# Building Around a Tryptophan: Mutations on a Two-Helix Minibinder

Trp36 is the landmark of this binding site. It is a broad, greasy side chain on a target helix, with Trp11 and Trp12 close by and two positively charged residues, Arg10 and Arg41, toward the edges. A binder here has to cover flat aromatic surface and also answer those charges.

The target is the ribosomal protein bS18-alanine N-acetyltransferase from Actinomycetota, an enzyme that acetylates the start of a ribosomal protein. The binder is a 63-residue minibinder: a loop at the front, then helix 1 and helix 2. Every structure and every ranking below was computed by a prediction model, and none was measured in a lab.

Target sequence: MMAQQVRPMRWWDIESVMAIEEPIFGATAWSAGQFWGELARANRVYVVIDDDEGVAAYAGVLIRPPTGDIQTIAVAPRARRRGMAAAMLDHLLAMAESAGCREVLLEVRADSDDAIALYQSHGFEVIARRSGYYGPGLDALIMRHGGSSREK

Starting design: MPPLRYDKEELPEYIEDNRRKLEGLREELRERLGEDFTEEEYRRGKERMKELSRRFIEEVLRQ

Folding the sequences together gives this model.
């Protein structure tokens, strides 16, 4: 709350987002064009968090009720361990629920232990594994939040 | 470059949405710049976003 001010991603943020995206994702990084492609469409919500050095984190969700799909979440290495990923995830989950989604899905590299732990702590559970999704030997886990209205 | 979720069949919808979004950039930039807003800044930004849109379309078509 106090240090985590989530705001809409704007087209002028894309350059700063690319500076974070490319080192983190390498060969699987989105292009600047792909980020604009996401911002141009009405059924997405993209956000950033700033720190003293500028854009420090970003995330986005595709909202197509009854399902939302987290498209990306990333935090610059300099800004990790400050709860930014969690803050954005909470924001996007709330937006998806408000828009009528009963579930939110995501895909994550099976070897991304820290990301998987974050998602599990926010109520996501693994529902499938896709062999070679990101390339030879690079599996994805499909994770899901929601699916029952008993609790929320 | 994996999970690009854009189907070529959805490009017409993207093109329509992109046009509307590009027309809205003036107001977004005015909000950002306030008294420092100029038409030149808007046109320059719009042309950059048009370039990114062309690259995105090319990427989708290459899939």
């Amino acid at each position: 709350m106090m240090a985590q001010q989530v705001r809409p991603m704007r087209w002028w943020d894309i350059e700063s987002v690319m500076a974070i995206e490319e080192p983190i994702f390498g060969a699987t990084a989105w292009s600047a064009g792909q980020f604009w492609g996401e911002l141009a469409r009405a059924n997405r919500v993209y956000v950033v968090i700033d720190d003293d050095e500028g854009v420090a984190a970003y995330a986005g969700v595709l909202i197509r009720p009854p399902t939302g799909d987290i498209q990306t979440i990333a935090v610059a290495p300099r800004a990790r361990r400050r709860g930014m990923a969690a803050a954005m995830l909470d924001h996007l989950l709330a937006m998806a629920e408000s828009a009528g989604c009963r579930e939110v899905l995501l895909e994550v590299r099976a070897d991304s232990d820290d990301a998987i732990a974050l998602y599990q702590s926010h109520g996501f559970e693994v529902i499938a594994r896709r062999s070679g999704y990101y390339g030879p030997g690079l599996d994805a886990l499909i994770m899901r939040h929601g699916g029952s209205s008993r609790e929320k | 470059m994996p999970p690009l979720r854009y189907d070529k069949e959805e490009l017409p919808e993207y093109i329509e949405d992109n046009r509307r979004k590009l027309e809205g950039l003036r107001e977004e930039l005015r909000e950002r710049l306030g008294e420092d807003f100029t038409e030149e800044e808007y046109r320059r930004g719009k042309e950059r976003m048009k370039e990114l849109s062309r690259r995105f379309i090319e990427e989708v078509l290459r899939q």

Each candidate is compared with the working design, the best one so far.

## Histidine in place of Glu59

Q: Glu59, on helix 2 of the binder, hydrogen-bonds to the target's Ser31. What happens when histidine takes its place?

A: The candidate is inferior by the score, so glutamate stays. His59 leaves Ser31 and turns to the target's Gln34, with a hydrogen bond and some packing. Elsewhere, the binder's Met1 gains Ile70 while Leu29 loses Trp11. The new partner apparently doesn't make up for the old one, though the contacts alone don't settle why.

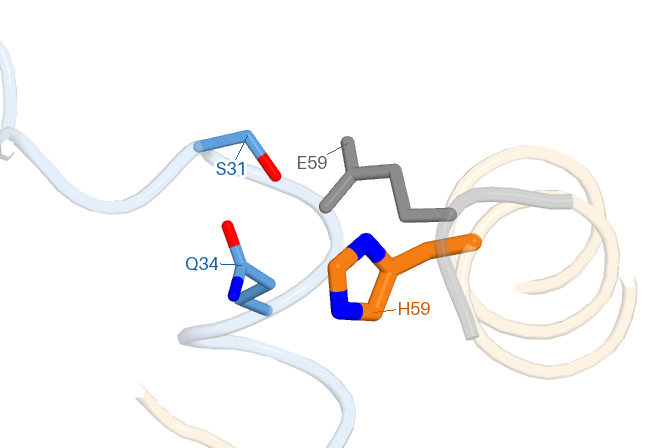
Histidine in place of Glu59, with the old side chain in gray, the new one in orange, and the target's Ser31 and Gln34 in blue. Only one of the repeated predictions is pictured each time, with dashes for its possible hydrogen bonds; the text goes by what most predictions agree on, which may be fewer bonds.

## Asparagine in place of Glu13, leucine in place of Glu59

Q: Glu13, on helix 1, forms a salt bridge with the target's Arg41, and Glu59 holds Ser31. What if asparagine replaces the first and leucine the second?

A: Predicted affinity is far lower, and the working design is unchanged. The model finds no placement it trusts, so there are no new contacts to read. Both mutations remove a negative charge, and asparagine can't form a salt bridge with Arg41, which probably hurts. The two changes can't be separated here.

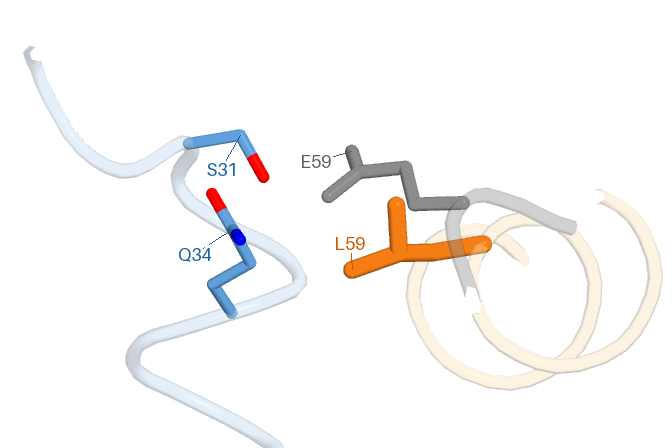
Leucine in place of Glu59, near the target's Ser31 and Gln34.

## Tyrosine in place of Pro3, arginine in place of Tyr14

Q: Pro3, in the front loop, rests against the target's Tyr133. Tyr14, on helix 1, covers Gly37, Ala40 and Arg41. How does the design fare with tyrosine at 3 and arginine at 14?

A: It scores far below the working design, which stands. No reliable docked arrangement emerges. Arginine at 14 would put a positive charge near the target's Arg41, and like charges repel, so that is a plausible part of the trouble. Tyr3 may share the blame.

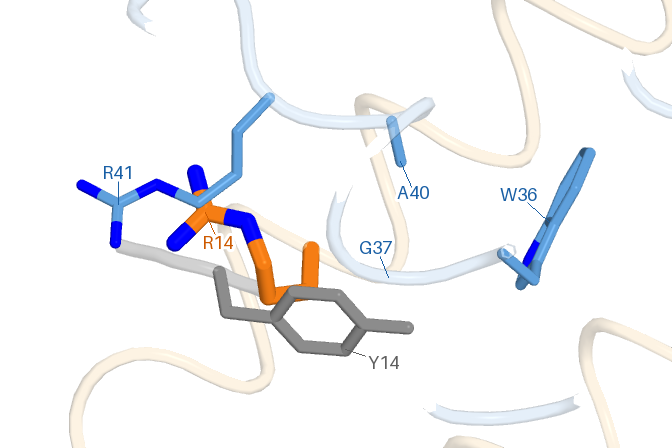
Arginine in place of Tyr14, with the target's Trp36, Gly37, Ala40 and Arg41.

## Methionine in place of Glu31

Q: Glu31, on helix 1, only grazes the target's Arg10. Does methionine do as well there?

A: There is a plain predicted loss, and glutamate is kept. Met31 makes no consistent contact with the target, and Leu29 nearby loses its packing on Trp11. A likely reason is charge: glutamate can attract Arg10 even from a loose position, and methionine can't.

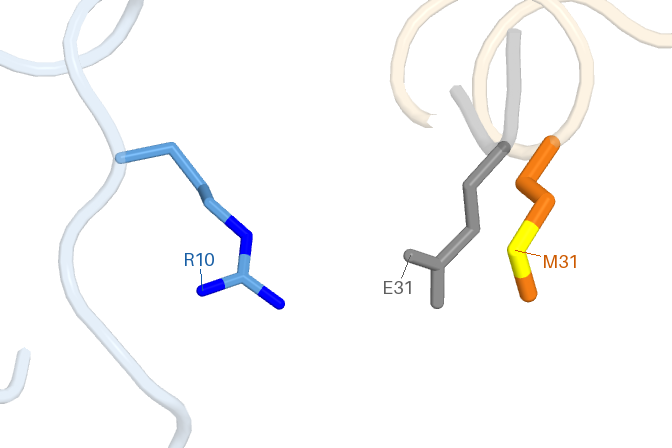
Methionine in place of Glu31, beside the target's Arg10.

## Lysine in place of Asp17, methionine in place of Phe56

Q: Asp17, on helix 1, packs against Arg41 and forms a salt bridge with it. Phe56, on helix 2, lies over Gly33, Gln34 and Gly37. What do lysine at 17 and methionine at 56 do together?

A: The pair is far inferior by the score and is dropped. The predicted pose is too uncertain to interpret. Lysine turns an attraction to Arg41 into a repulsion, which would be expected to hurt, but the loss of the aromatic ring at 56 could matter just as much.

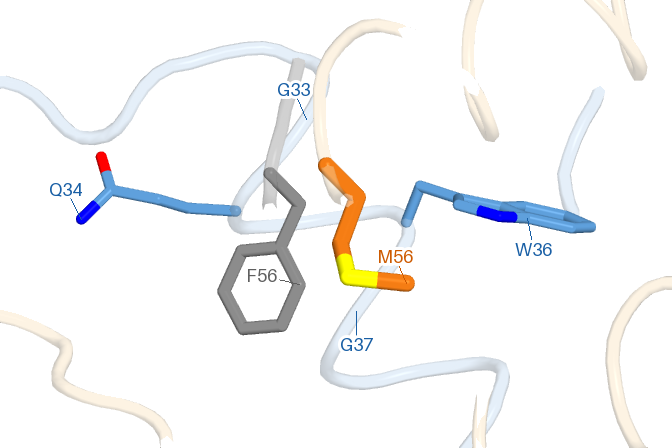
Methionine in place of Phe56, with the target's Gly33, Gln34, Trp36 and Gly37.

## Lysine in place of Tyr6, leucine in place of Glu59

Q: Tyr6, in the front loop, both packs on Arg41 and hydrogen-bonds to it. What if lysine sits there, with leucine at 59?

A: A large predicted loss follows, and both original residues remain. Once again the model doesn't commit to a binding arrangement. Lysine would bring positive charge toward Arg41, a poor match on simple electrostatic grounds. Leu59 also gives up the polar group that reached Ser31, so neither mutation can be singled out.

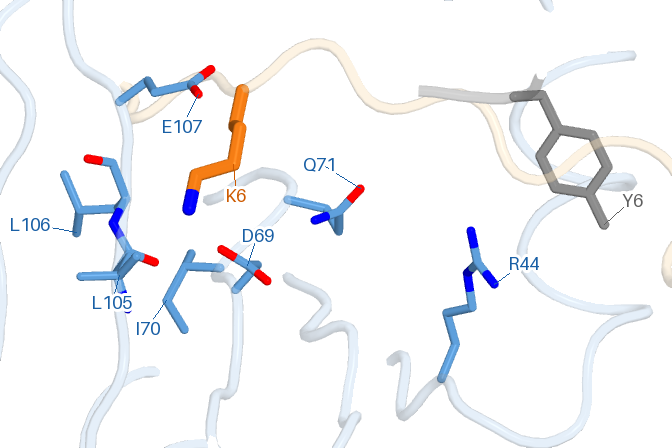
Lysine in place of Tyr6, laid onto the earlier design's pose, with target residues including Arg44, Asp69, Gln71 and Glu107.

## Tryptophan in place of Leu22, glutamate in place of Leu52

Q: Leu22 on helix 1 and Leu52 on helix 2 both pack on Trp36, and Leu52 also reaches Ala32. How does the design respond to tryptophan at 22 and glutamate at 52?

A: This candidate scores below the working design, which is retained. Trp22 still covers Trp36, but Glu52 keeps only Ala32. Binder residue Arg48 gains a salt bridge with the target's Glu15, while Leu4, Tyr14 and Phe56 each lose a contact. A charged side chain suits a greasy surface poorly, which may explain part of the drop.

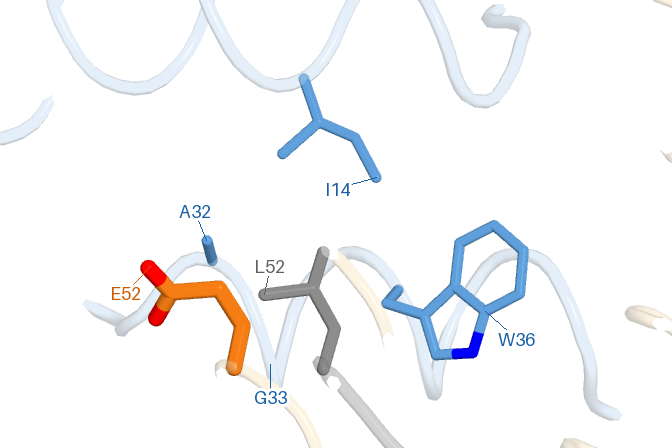
Glutamate in place of Leu52, with the target's Ile14, Ala32, Gly33 and Trp36.

## Isoleucine in place of Phe56

Q: Phe56 lies across Gly33, Gln34 and Gly37. Can isoleucine, also greasy but smaller and not aromatic, fill in?

A: Predicted affinity is far lower, and phenylalanine stays. This is a single mutation, so the loss belongs to position 56. The model offers no dependable pose for Ile56. Its smaller side chain probably can't cover the same stretch of helix as a flat ring.

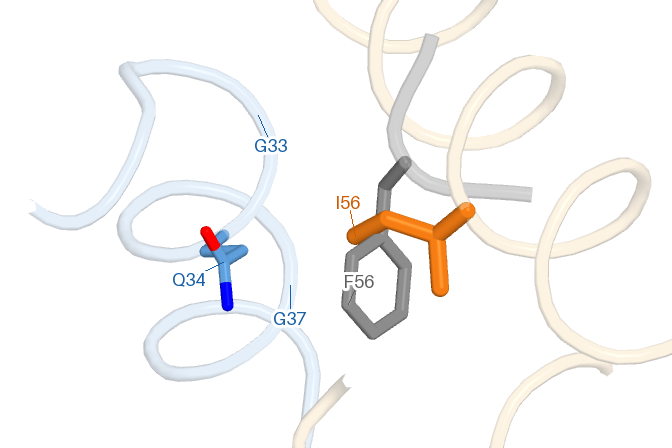
Isoleucine in place of Phe56, beside the target's Gly33, Gln34 and Gly37.

## Tyrosine in place of Lys21

Q: Lys21, on helix 1, lays its long chain against Trp36 and Ala40. Would tyrosine, with its ring, do the job?

A: The result is inferior by the score, so lysine remains. Yet Tyr21 keeps both contacts and adds Leu39, and Met1 newly touches Phe25 and Trp30. The one listed loss is between Phe56 and Gly37. These contacts don't explain the ranking.

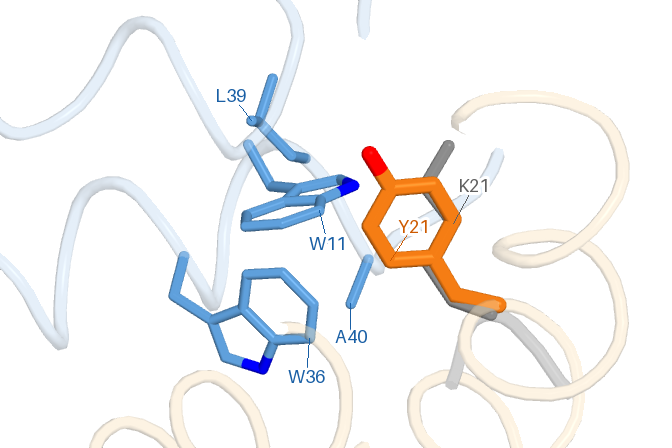
Tyrosine in place of Lys21, with the target's Trp11, Trp36, Leu39 and Ala40.

## Alanine in place of Met49

Q: Met49, on helix 2, packs on both Trp11 and Trp36. What happens when it is cut back to alanine?

A: The candidate is superior by the score and becomes the working design. Ala49 still touches both tryptophans. Around it, Lys21 gains Leu39, and Ser53 and Phe56 both gain Trp36, while Glu13 loses its salt bridge with Arg41. The smaller side chain may leave its neighbors room to settle on Trp36.

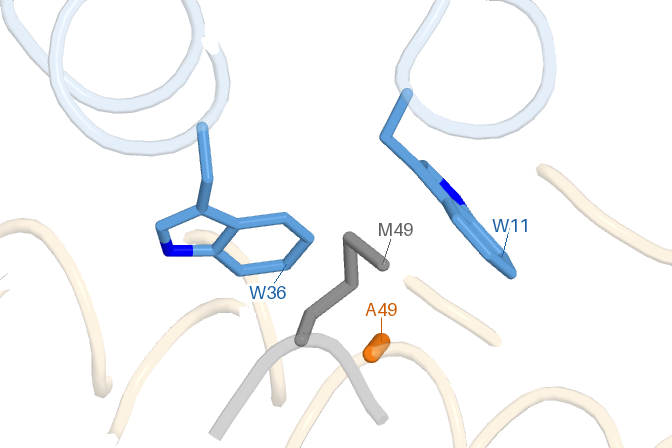
Alanine in place of Met49, between the target's Trp11 and Trp36.

## Isoleucine in place of Pro3, leucine in place of Glu10

Q: Pro3 packs on Tyr133, and Glu10, also in the front loop, now forms a salt bridge with Arg41. What do isoleucine at 3 and leucine at 10 bring?

A: A predicted gain, and both mutations are carried forward. Ile3 packs on Tyr133 and Tyr134, and its backbone hydrogen-bonds to Tyr133. Leu10 has no lasting contact with the target, so the salt bridge is gone. Nearby, Pro2's backbone now hydrogen-bonds to Trp30. The new contacts gather around position 3, which hints that isoleucine helps, but the pair was never split.

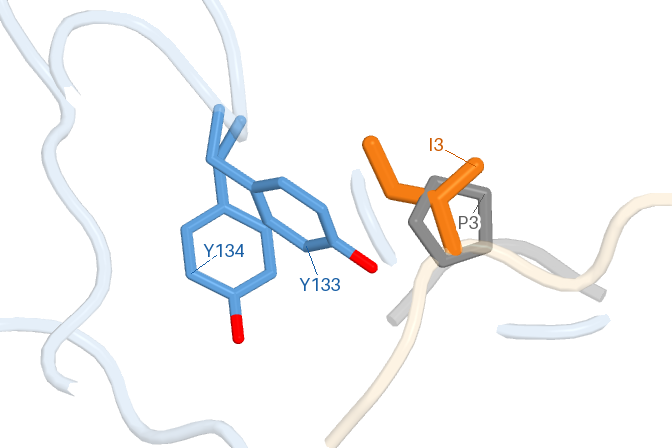
Isoleucine in place of Pro3, with the target's Tyr133 and Tyr134.

## Arginine in place of Met1

Q: Met1, at the tip of the loop, packs on Phe25, Ala29, Trp30 and Thr72, while its backbone hydrogen-bonds to Glu107 and Tyr134. What does arginine do there?

A: It scores above the working design and takes over that role. Arg1 keeps the backbone bonds and the packing on Phe25, Trp30 and Thr72, losing only Ala29. Its side chain adds a salt bridge with the target's Glu21 and hydrogen bonds to Thr72 and to the backbone of Thr28. The likely benefit is a positive charge meeting a negative one.

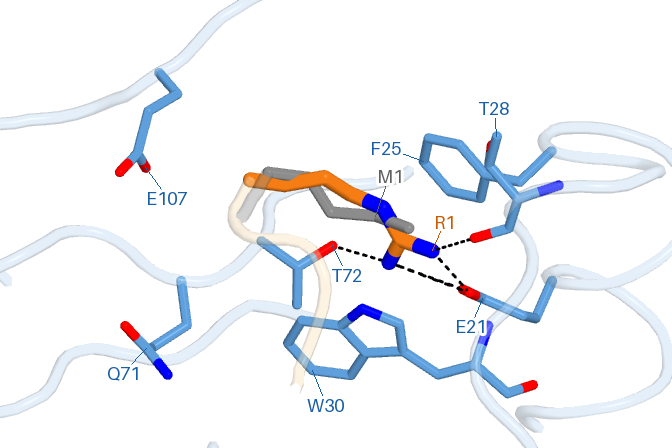
Arginine in place of Met1, with target residues including Glu21, Phe25, Thr28, Trp30 and Thr72.

## Methionine in place of Lys21, phenylalanine in place of Ala49

Q: Lys21 now touches Trp11, Trp36, Leu39 and Ala40, and Ala49 sits against Trp11 and Trp36. How do methionine at 21 and phenylalanine at 49 compare?

A: Predicted affinity is lower, and neither mutation is kept. Met21 holds only Trp36 and Ala40. Phe49 touches the same two tryptophans as alanine did, while Leu22 loses Trp36 and Glu31 loses its salt bridge with Arg10. Phenylalanine's bulk may crowd the neighbors, though Met21 could also be responsible.

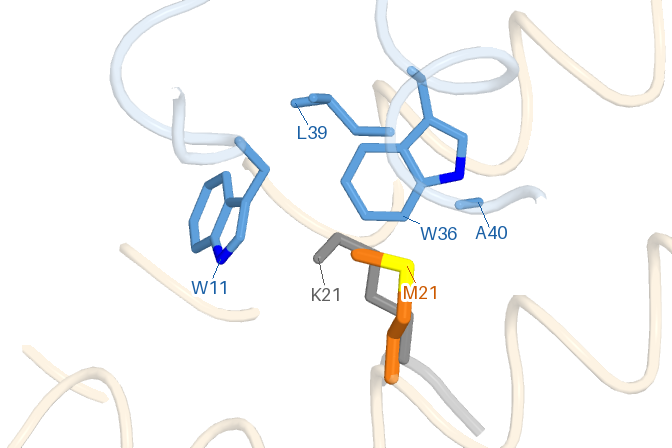
Methionine in place of Lys21, with the target's Trp11, Trp36, Leu39 and Ala40.

## Tryptophan in place of Tyr14

Q: Tyr14 packs on Arg41. Is the larger ring of tryptophan a fair exchange?

A: It is inferior by the score, and tyrosine stays. Trp14 still packs on Arg41, and Ile3 even gains Tyr134. Nothing in the contacts accounts for the loss; the extra size may simply fit less well.

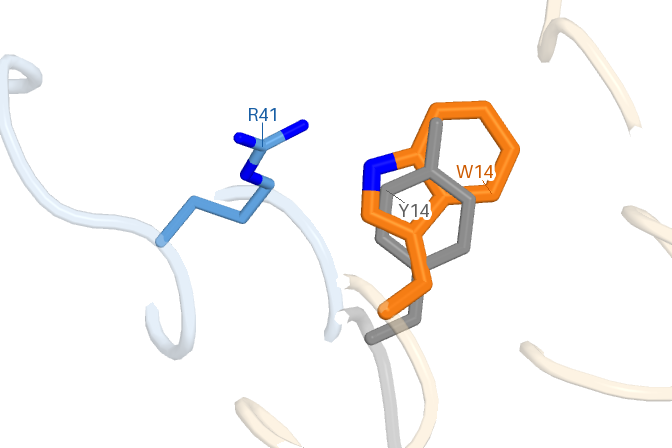
Tryptophan in place of Tyr14, against the target's Arg41.

## Leucine in place of Arg55

Q: Arg55, on helix 2, lightly brushes Ala32 and Gly33. Does leucine change anything?

A: Hardly: the two score about the same, and the working design keeps arginine. Leu55 brushes only Gly33. Other contacts shift, with Glu13 and Asp17 losing their salt bridges with Arg41 while Tyr6 and Glu59 gain packing on Gln34. The level score probably reflects how little position 55 touches the target, but the contacts don't show why those lost salt bridges cost so little.

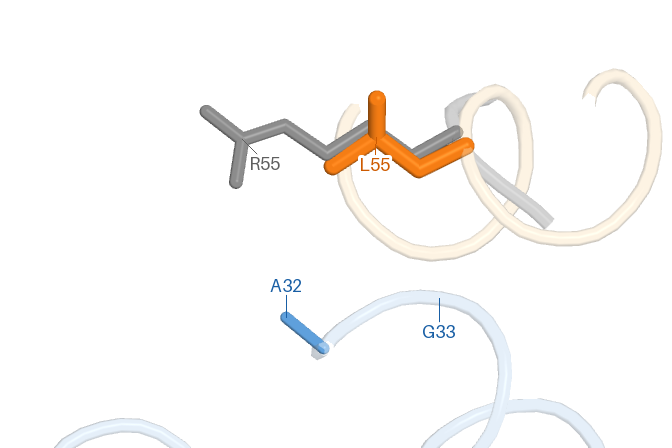
Leucine in place of Arg55, near the target's Ala32 and Gly33.

## Arginine in place of Glu28, leucine in place of Phe56

Q: Glu28, on helix 1, forms a salt bridge with Arg10, hydrogen-bonds to Trp11 and packs on Trp12. Phe56 covers Gly33, Trp36 and Gly37. What if they become arginine and leucine?

A: The pair scores far below the working design and goes no further. The predicted interface is too unsure to describe. Arginine at 28 would face Arg10 with a matching charge, a likely source of repulsion, while Leu56 gives up the aromatic ring. The shares of blame remain unknown.

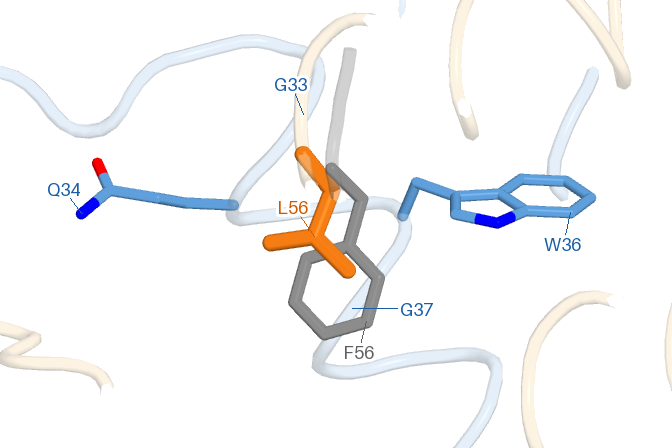
Leucine in place of Phe56, with the target's Gly33, Gln34, Trp36 and Gly37.

## Methionine in place of Arg1, alanine in place of Phe56

Q: Arg1 holds Glu21, and Phe56 spans Gly33, Trp36 and Gly37. What happens with methionine back at 1 and alanine at 56?

A: There is a predicted loss, and the working design stands. Met1 keeps its packing and backbone bonds but loses the salt bridge and both side-chain hydrogen bonds. Ala56 touches only Gly33. Lost charge pairing and lost greasy coverage both plausibly contribute.

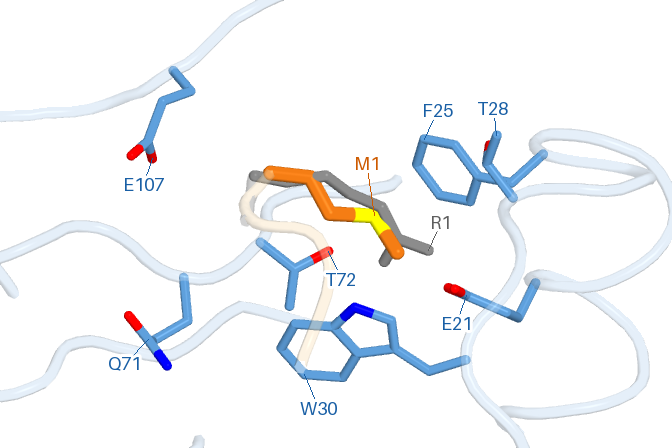
Methionine in place of Arg1, with target residues including Glu21, Phe25, Thr28, Trp30 and Thr72.

## The overall best

The best design is the one that came from placing arginine at position 1. It carries Arg1, Ile3, Leu10 and Ala49, and it ranks far above the starting design by the score.

Final design: RPILRYDKELLPEYIEDNRRKLEGLREELRERLGEDFTEEEYRRGKERAKELSRRFIEEVLRQ

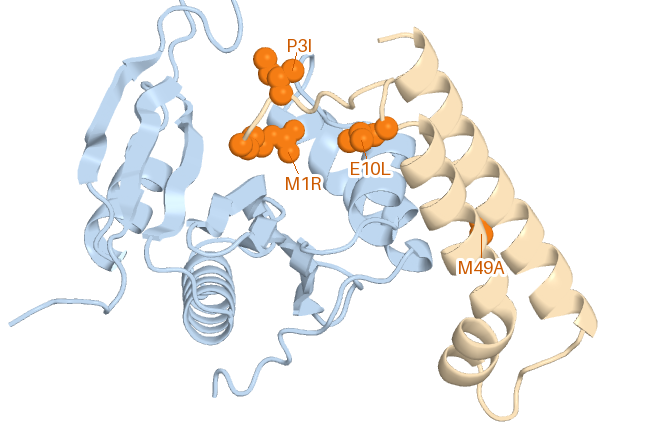
The whole final complex, with the target in pale blue, the binder in pale orange, and the side chains that differ from the start as orange spheres.

## What this target wants from a binder

The predictions favor a greasy center with charges placed around it. Over Trp36 and Trp11, position 49 should be small: alanine beats methionine, and phenylalanine was in a losing pair. Position 56 wants phenylalanine. Isoleucine alone costs a great deal, and methionine, leucine and alanine all appeared in losing pairs. Leucines at 22 and 52 suit the tryptophan surface, though they were only challenged together. Lysine is favored at 21, for reasons the contacts leave open.

At the edges, charge should oppose charge. Arginine at position 1 answers Glu21. Glutamate at 31 is favored near Arg10, and probably at 28 too. Acids at 13 and 17 suit Arg41, but their evidence comes from pairs, and the leucine at 55 shows that those salt bridges can vanish from the model with little change in score. Tyrosine is favored at 14 over tryptophan, and probably at 6 over lysine. At 59, glutamate is favored over histidine, and leucine did badly there in two pairs.

In the loop, isoleucine at 3 looks helpful beside Tyr133, with the caveat that it arrived together with Leu10. Position 55 seems free to vary. The things to avoid are added positive charge near Arg10 or Arg41, a charged side chain over Trp36, and a shrunken side chain at 56.